User: The target is a class IV aminotransferase from Pelagibacterium, possibly just one domain of it: MTTDSAISLIETLLWEQDAGYSLMDRHLKRLEHSALFFGIPLNLYEIGNLLTGTAAGFETERMRVRLLLDQEGVPSITATPLTPPDPRQPFRFVIARERVDTDDIYLRHKTTHRAFLDEPRLCATASWGVDEVVFLNQLGQLTEGSYTSLFLERDGKLLTPSIECGLLPGTLRAELLATGRACEALLYPADLSTADRIWLGNSVRGLLLAQLEIPPDSLSEHIGA

The starting design is an 88-residue minibinder: MSKKKKKSFNELIEEYFIDQAEIWYEIILGLYEILEKAIEKGSDPEKIEKLRKKFEEAVEKFLKFIENYEKNKEKNDDDDDNGEEEEE

Folding the sequences together gives this model.
Amino acid sequence: MTTDSAISLIETLLWEQDAGYSLMDRHLKRLEHSALFFGIPLNLYEIGNLLTGTAAGFETERMRVRLLLDQEGVPSITATPLTPPDPRQPFRFVIARERVDTDDIYLRHKTTHRAFLDEPRLCATASWGVDEVVFLNQLGQLTEGSYTSLFLERDGKLLTPSIECGLLPGTLRAELLATGRACEALLYPADLSTADRIWLGNSVRGLLLAQLEIPPDSLSEHIGA
Amino acid sequence: MSKKKKKSFNELIEEYFIDQAEIWYEIILGLYEILEKAIEKGSDPEKIEKLRKKFEEAVEKFLKFIENYEKNKEKNDDDDDNGEEEEE
Repeated sequence: MTTDSAISLIETLLWEQDAGYSLMDRHLKRLEHSALFFGIPLNLYEIGNLLTGTAAGFETERMRVRLLLDQEGVPSITATPLTPPDPRQPFRFVIARERVDTDDIYLRHKTTHRAFLDEPRLCATASWGVDEVVFLNQLGQLTEGSYTSLFLERDGKLLTPSIECGLLPGTLRAELLATGRACEALLYPADLSTADRIWLGNSVRGLLLAQLEIPPDSLSEHIGA
Repeated sequence: MSKKKKKSFNELIEEYFIDQAEIWYEIILGLYEILEKAIEKGSDPEKIEKLRKKFEEAVEKFLKFIENYEKNKEKNDDDDDNGEEEEE
């Protein structure tokens, strides 16, 4: 049995010079929910002061800001410049071999216990140069990418996998649901092929037009052991 | 928890192929069913043509994926005859 004794909570935010932090209230609410769930001390005043103070030193127009909260409630922040995505290059993804379990609590909280999401993506990137993987759960339903939420566009409306499929309550996802731009649905692999457009996104990158790929072969020097 | 036996490279490749083939088979069946229902309902001809094209493209890509796996398997099978090592 693997113990979960060494986790930190993660929030990754977009900061822009003229607008500040995007969806900050949703990020903080999600952090608070996870901190309560794991029994981690949380001081939102301290978090807000750290985020504001860190932003005072930014020298570029767009920053990716990563907040970690350790098990003792000690926050830390790292930030890197963010280059805008090239809209002419679709975000390429494959369906992951690894399935997720709808009941896995680490799907519903953004923590450092995430190798099960990150390792499939890193392997696929190394093997085929794709940008993301999308997971299925044990019921064969679509869930999410390794660091993105999935949206299928039909007739100008977005469908996104329902939370009970086993996925993170993403902050961009929550915003699109709350404004009525997106609706939850049970989605299956065939739905990827019939959608008008496929989108992958999070609060940092926004919605990126995505393209499902079949790997060029089933054998890759980088897949196996 | 007991330690699971590590799989060979060829076993991992075959499992990946089978998993992806099953997923794409489901995608193709879903496209076929959606296309068939659209034709039965008399849907907009432009939508039917888009669905038909998506179905045909998915089948073509799937067949290529299978061909690539079979070619690579044939190469590995030929190499197995050279796998006997000298013992001294």

Where does it sit?

Expert: Its first helix runs from the target's Arg97 and Ile95 across Pro189 to Thr194, with binder Trp24 against Leu212 and Ile214. Its second helix follows the target's Ile214 to Leu219 and also reaches the backbone at Ser193 and Ala195. All structures and effects on binding here are computed from models, not measured.

User: What does K47D do? Binder Lys47, in the second helix, has no lasting contact with the target.

Expert: Predicted binding is about the same, so the starting sequence remains the working design. The binder shifts, but Asp47 finds no steady partner either, which probably explains why reversing the charge matters little.

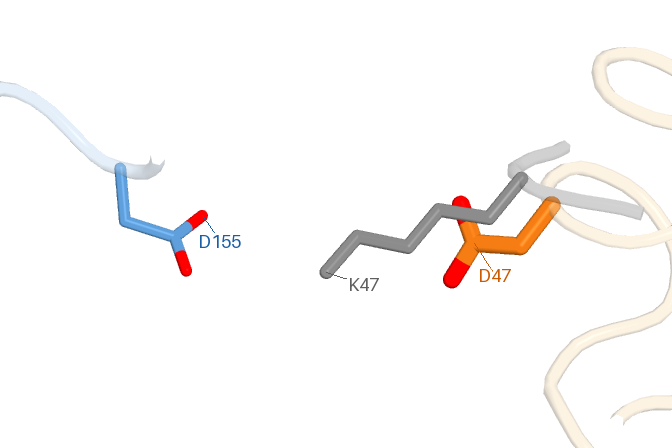
K47D near target Asp155, with the old side chain gray, the new one orange and target residues blue. Each close-up shows one of several predicted models, with close polar atoms joined by dashes; the text goes by what most predictions agree on, which may be fewer bonds.

User: And K7L/L31E, in the first helix? Lys7 has no regular partner, while Leu31 rests on target Ser193.

Expert: This mutant is predicted to impair binding, and it has no reliable placement on the target. Putting a charge where leucine packed may be costly, though the two changes cannot be separated.

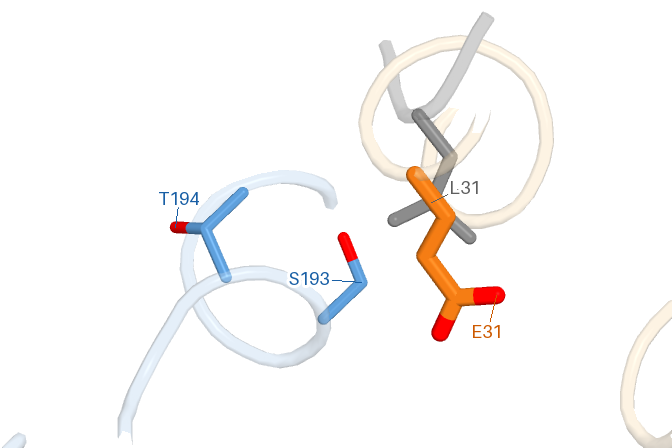
L31E with target Ser193 and Thr194.

User: What about I23L/K54L? Ile23 lies against the target's Ile95, Leu136 and Pro189, and Lys54 hydrogen-bonds to its backbone at Ser193 and Ala195.

Expert: Predicted binding is weaker, and the binder's position becomes uncertain. Leucine at 54 cannot donate those hydrogen bonds, and at 23 it branches differently from isoleucine. Either could be responsible.

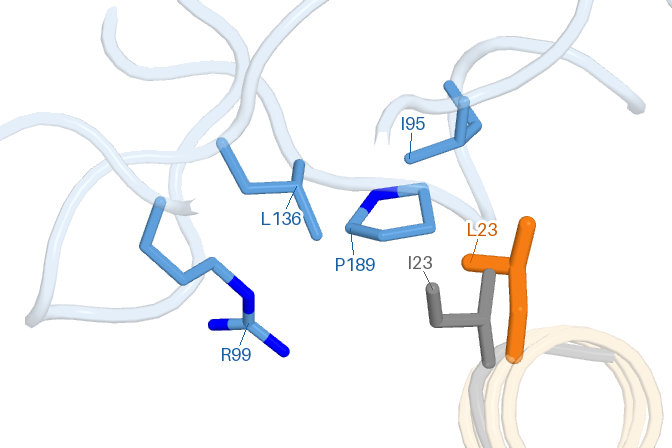
I23L with target Ile95, Arg99, Leu136 and Pro189.

User: I23T/W24F changes Ile23 again, along with Trp24, which covers target Leu212 and Ile214.

Expert: The pair is expected to reduce affinity, and no dependable arrangement emerges. Threonine is smaller and more polar than isoleucine, and phenylalanine is smaller than tryptophan, so the hydrophobic center of the site is probably less well filled.

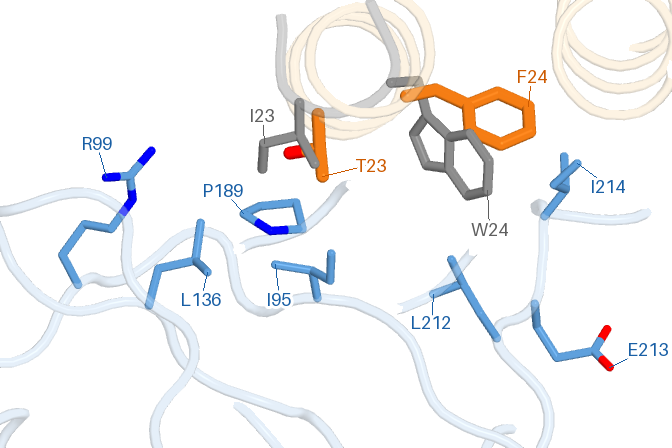
I23T/W24F with target Ile95, Leu136, Pro189, Leu212 and Ile214.

User: How does F9Y fare? Phe9, early in the first helix, makes no consistent contact.

Expert: It is predicted to improve binding, and this mutant becomes the working design. Tyr9 just brushes target Leu219. The added hydroxyl may suit a partly exposed edge, but so light a contact does not really explain the gain.

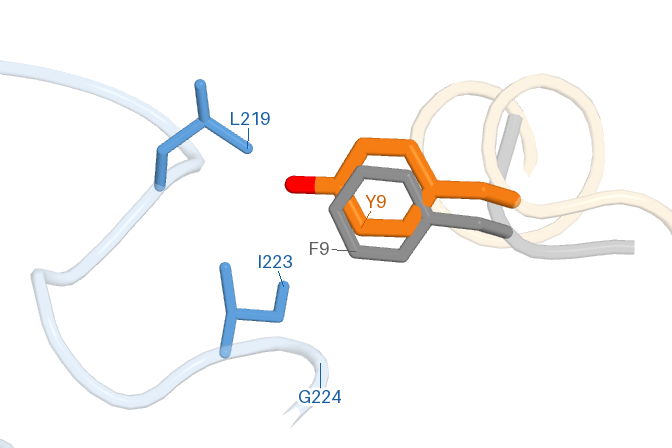
F9Y with target Leu219, Ile223 and Gly224, the old binder overlaid on the new pose.

User: What happens with D19F/Y69F? In the working design, Asp19 forms a salt bridge with target Arg99, and Tyr69 grazes Ser218.

Expert: These changes are predicted to weaken binding. Phe19 settles on the target's Ile95, Ala96 and Arg97, while Phe69 has no steady contact. The binder moves: its Gln20 gains Pro215, but its Tyr16, Ile23 and Phe65 each lose some packing. The new ring may not make up for the salt bridge.

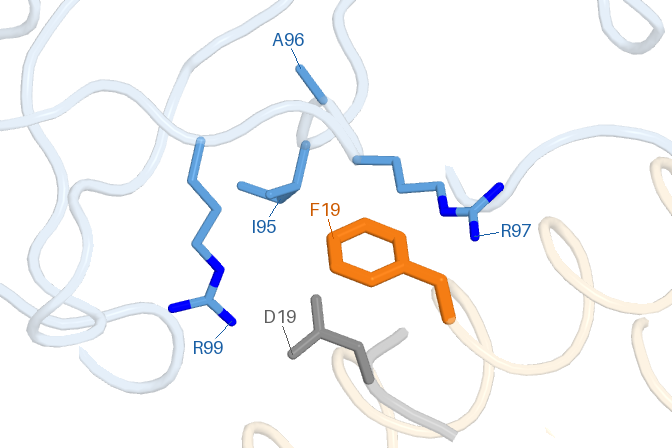
D19F with target Ile95, Ala96, Arg97 and Arg99.

User: And E26D/K64R? Glu26 lightly touches target Pro189 and Ala190, and Lys64 just reaches Pro216.

Expert: Predicted binding is essentially unchanged, and the mutant is set aside. Asp26 only skims Ala190, and Arg64 holds no contact. Both changes preserve charge at the rim, where there seems little to gain or lose.

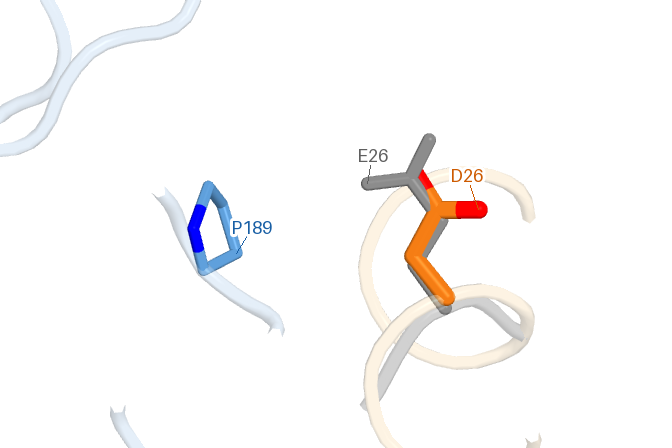
E26D with target Pro189.

User: What about Y16F/L31F? Tyr16 leans on target Arg97 and Ser218, and Leu31 on Ser193.

Expert: Predicted binding is much weaker, with no trustworthy placement. Position 16 loses its polar tip beside an arginine, and position 31 gains a bulky ring that may not fit. Either or both could matter.

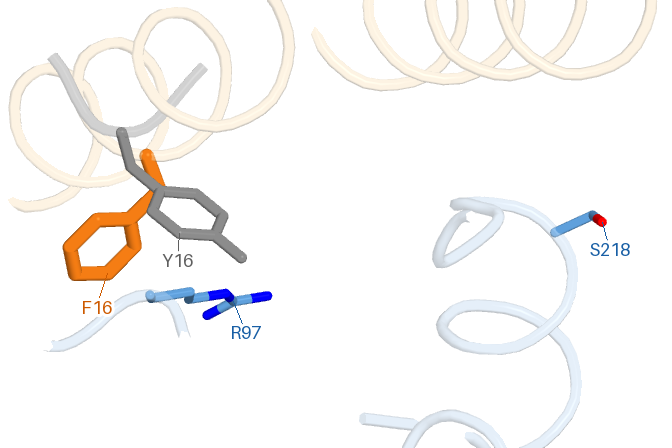
Y16F with target Arg97 and Ser218.

User: Y16V/F65Y replaces the same tyrosine, plus Phe65, which sits against target Asp217 and Ser218 from the second helix.

Expert: This mutant is expected to reduce affinity sharply, and the models cannot place it with confidence. Valine is short, nonpolar and less favorable in a helix, so it plausibly serves Arg97 poorly, though Tyr65 may contribute.

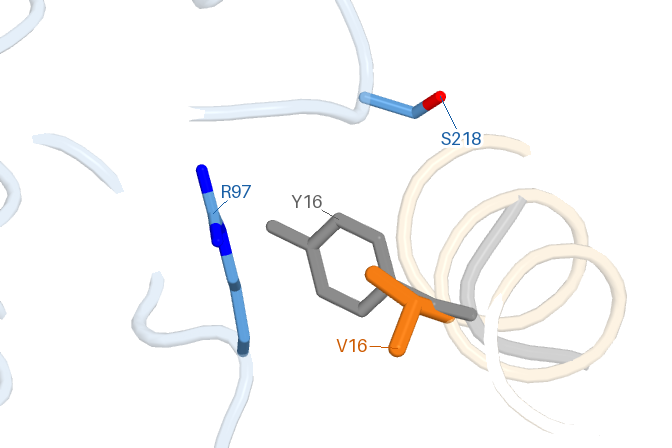
Y16V with target Arg97 and Ser218, the mutant overlaid on the earlier design's pose.

User: How about Y16H/Q20N? Alongside Tyr16, it changes Gln20, which skims the target's Ile95, Ala96 and Arg97.

Expert: It is predicted to impair binding severely, again leaving the arrangement uncertain. Both side chains get shorter and may fall short of the target. Histidine also offers no negative charge to Arg97.

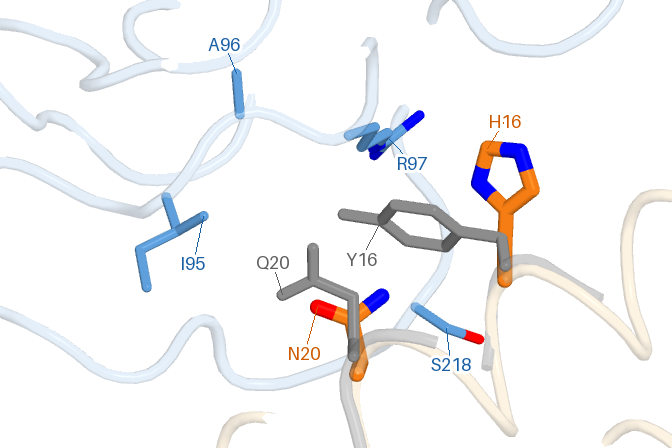
Y16H/Q20N with target Ile95, Ala96, Arg97 and Ser218, the mutant overlaid on the earlier design's pose.

User: What does I34K/F65Y do? Ile34 rests on target Thr194, and Phe65 on Asp217 and Ser218.

Expert: Predicted binding holds about level, so the working design stands. Lys34 still packs against Thr194 and hydrogen-bonds to the backbone there and at Ala195. Tyr65 extends onto Ile214 and Pro215, and binder Tyr16 picks up Ile223. The extra contacts bring no net gain. Tyr65 being tolerated here suggests that Y16V drove the earlier loss, unless Lys34 is compensating.

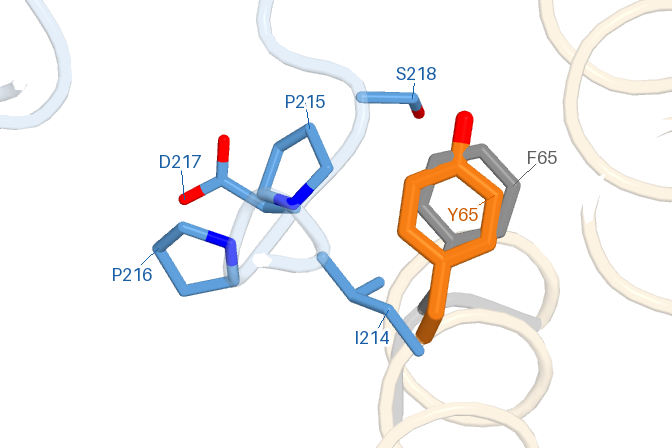
F65Y with target residues Ile214 through Ser218.

User: And L12D/E85K? Neither Leu12, in the first helix, nor Glu85, in the binder's tail, stays in touch with the target.

Expert: Predicted binding is stronger, and both changes join the working design. Asp12 packs against target Arg97 and forms a salt bridge with it, while binder Phe65 gains Pro215. Lys85 remains unengaged, so the new charge pair is the likelier cause, although it is not isolated.

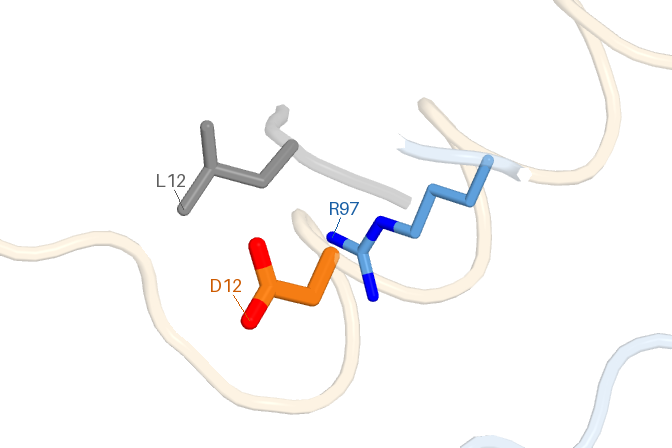
L12D with target Arg97.

User: What does D19F do alone? Asp19 still pairs with target Arg99.

Expert: It is predicted to weaken binding. Phe19 again covers Ile95, Ala96 and Arg97. The binder gains contacts at target Pro215, Thr194 and Ala195, but its Asp12 and Tyr16 stop packing on Arg97, and Tyr16 leaves Ser218. In this setting the ring seems to displace its neighbors as well as costing a salt bridge.

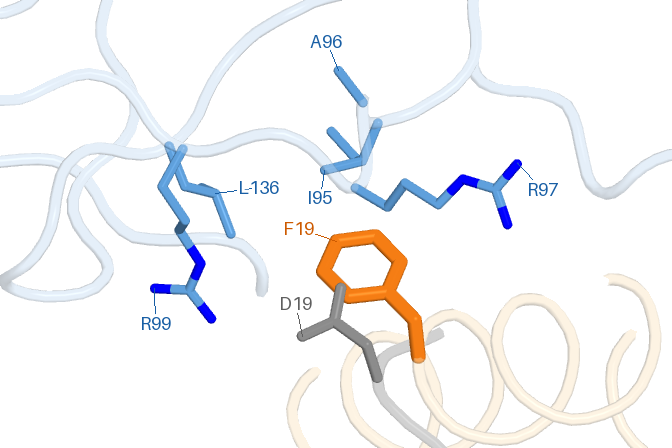
D19F with target Ile95, Ala96, Arg97, Arg99 and Leu136.

User: What about Y9V/F62L? Tyr9 now grazes target Ser220, and Phe62, in the second helix, grazes Ile214.

Expert: The mutant is expected to reduce affinity. Val9 and Leu62 keep the same faint contacts. Binder Ile13 gains Ser220 and Tyr16 gains Pro215, while Lys61 loses Ile214. These shifts explain little, but giving up Tyr9 is a reasonable suspect given its earlier predicted benefit.

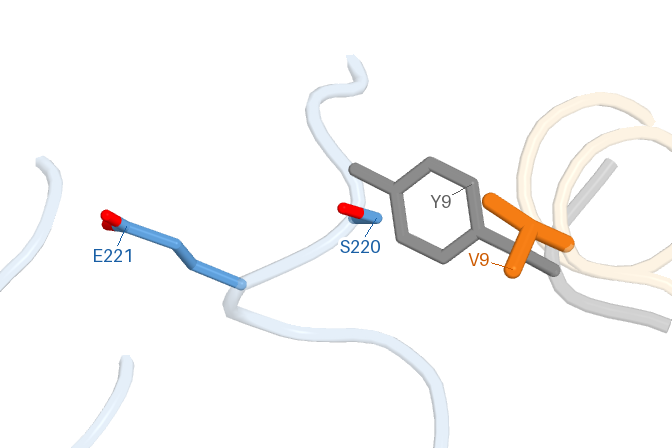
Y9V with target Ser220 and Glu221.

User: And F65Y/D79Q? Phe65 lies across target Ile214, Pro215 and Asp217, and Asp79 has no steady partner.

Expert: Predicted binding is weaker. Tyr65 keeps that packing and adds a hydrogen bond to Ser218, Gln79 stays unengaged, and binder Asp12 loses its packing on Arg97. The cause is unclear, but no mutant carrying Tyr65 has come out ahead, so the hydroxyl appears to offer little.

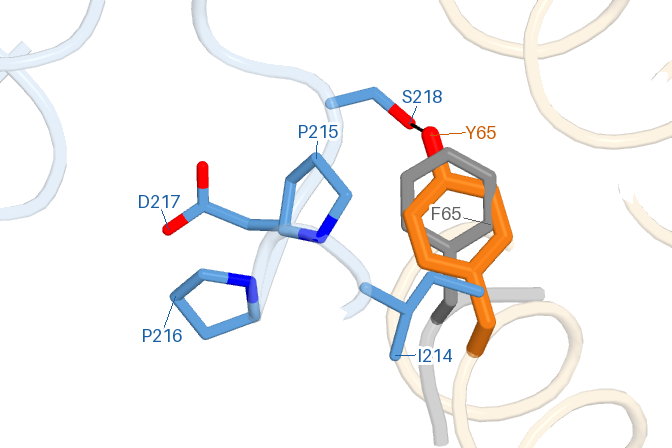
F65Y with target residues Ile214 through Ser218.

User: How does K5E/N68D fare? Lys5 makes no lasting contact. Asn68 hydrogen-bonds to the backbone of target Pro216 and rests against Asp217.

Expert: It is predicted to weaken binding greatly. Glu5 has no partner, and Asp68 only brushes Pro216 and Asp217. The first helix gains contacts with Leu219 and Ile223, but binder Asp12 loses Arg97, salt bridge included, and Tyr16 loses Ser218. The likely trouble is Asp68, which cannot donate the hydrogen bond and brings a negative charge beside Asp217.

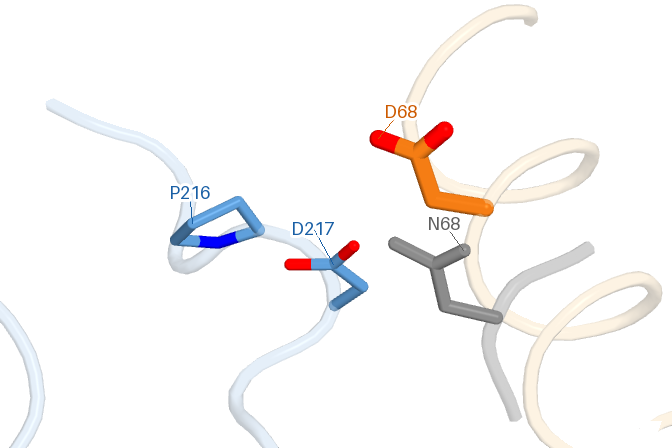
N68D with target Pro216 and Asp217.

User: What happens with Y16E/D19F? Tyr16 contacts the target's Arg97, Trp128 and Ser218, and Asp19 has its salt bridge to Arg99.

Expert: Together they are predicted to improve binding, and both are carried forward. Glu16 keeps packing on Arg97 and Trp128 and forms a salt bridge with Arg97. Phe19 covers Ile95, Ala96, Arg97 and Leu136. The binder also gains packing on Pro215 and hydrogen bonds to Ala195 and Asp217, while its Asp12, Ile23 and Lys61 give up some packing.

Since D19F alone is unfavorable, Y16E evidently tips the balance. Glutamate may leave room for the ring while supplying a negative charge that phenylalanine, valine and histidine lack. Its effect without Phe19 is unknown.

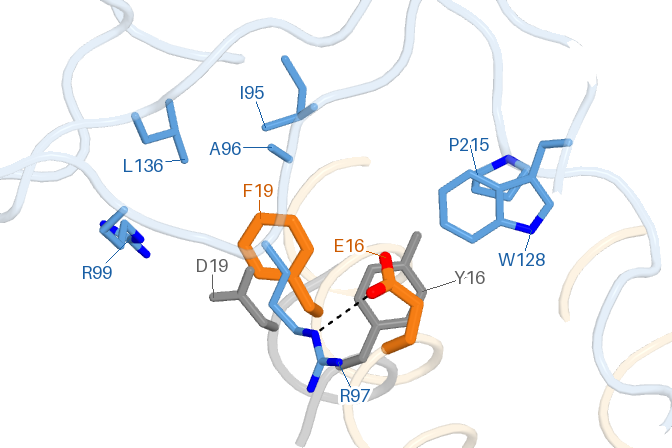
Y16E/D19F with target Ile95, Ala96, Arg97, Arg99, Trp128, Leu136 and Pro215.

User: And G30A/F62L? Gly30, in the first helix, just meets target Ala190 and Thr194, and Phe62 still skims Ile214.

Expert: This pair is expected to enhance affinity and becomes the working design. Ala30 lightly touches Ala190, and Leu62 does the same at Ile214. The binder shifts so that its Phe65 gains Pro215 and its Asn68 takes over from Asn72 in hydrogen-bonding to Asp217. Alanine may steady the helix better than glycine, but neither change is isolated and their own contacts explain little.

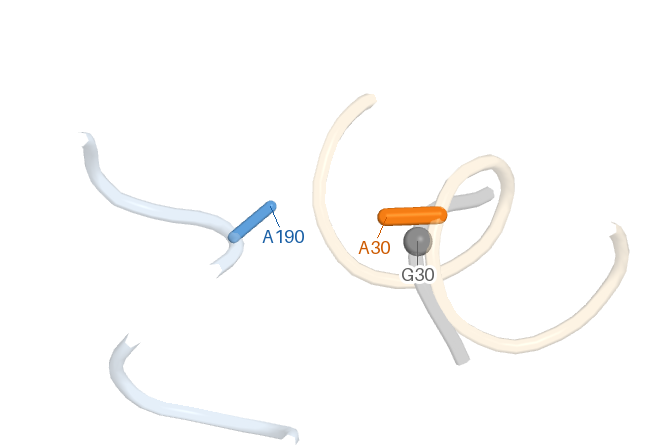
G30A with target Ala190.

User: Which design is best overall?

Expert: That latest one, carrying F9Y/L12D/Y16E/D19F/G30A/F62L/E85K. Its predicted binding is far stronger than the starting design's, and its interface is modelled with confidence: MSKKKKKSYNEDIEEEFIFQAEIWYEIILALYEILEKAIEKGSDPEKIEKLRKKFEEAVEKLLKFIENYEKNKEKNDDDDDNGEKEEE

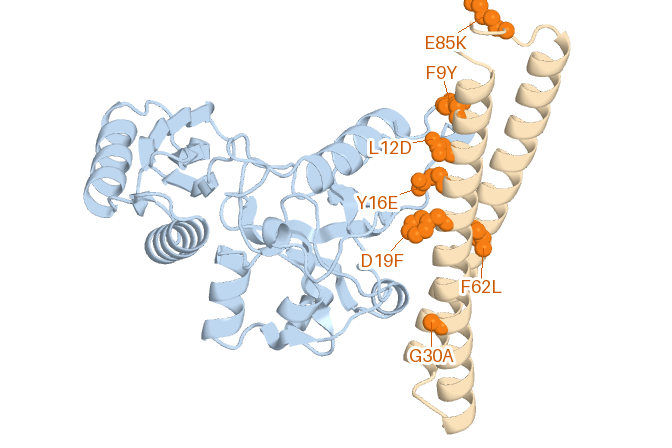
The final complex, with the target pale blue, the binder pale orange and side chains that differ from the start as orange spheres.

User: So what does this target want from a binder?

Expert: The predictions favor acidic side chains around target Arg97. Binder Glu15 and Glu16 form the final salt bridges, while Asp12 no longer holds a steady contact. Beside them, Phe19 covers Ile95 through Arg97 and Leu136, but it is favorable only in the company of Glu16. Binder Gln20 hydrogen-bonds to the Ile95 backbone.

Hydrophobic side chains carry the middle: binder Ile23 and Ile27 on Pro189, Trp24 on Leu212 through Ile214, Leu31 on Ser193, and Phe65 on Ile214 and Pro215. At the ends, Ile34 meets Thr194, and Tyr9 and Ile13 meet Ile223. Hydrogen-bond donors suit binder positions 54 and 68, with lysine reaching the backbone at Ser193 and Ala195 and asparagine reaching Asp217.

The predictions disfavor an acid at binder position 68, phenylalanine, valine or histidine at 16, smaller side chains at 23 and 24, a charge or ring at 31, and losing Lys54. Those warnings all come from paired changes, so each is tentative for the individual position.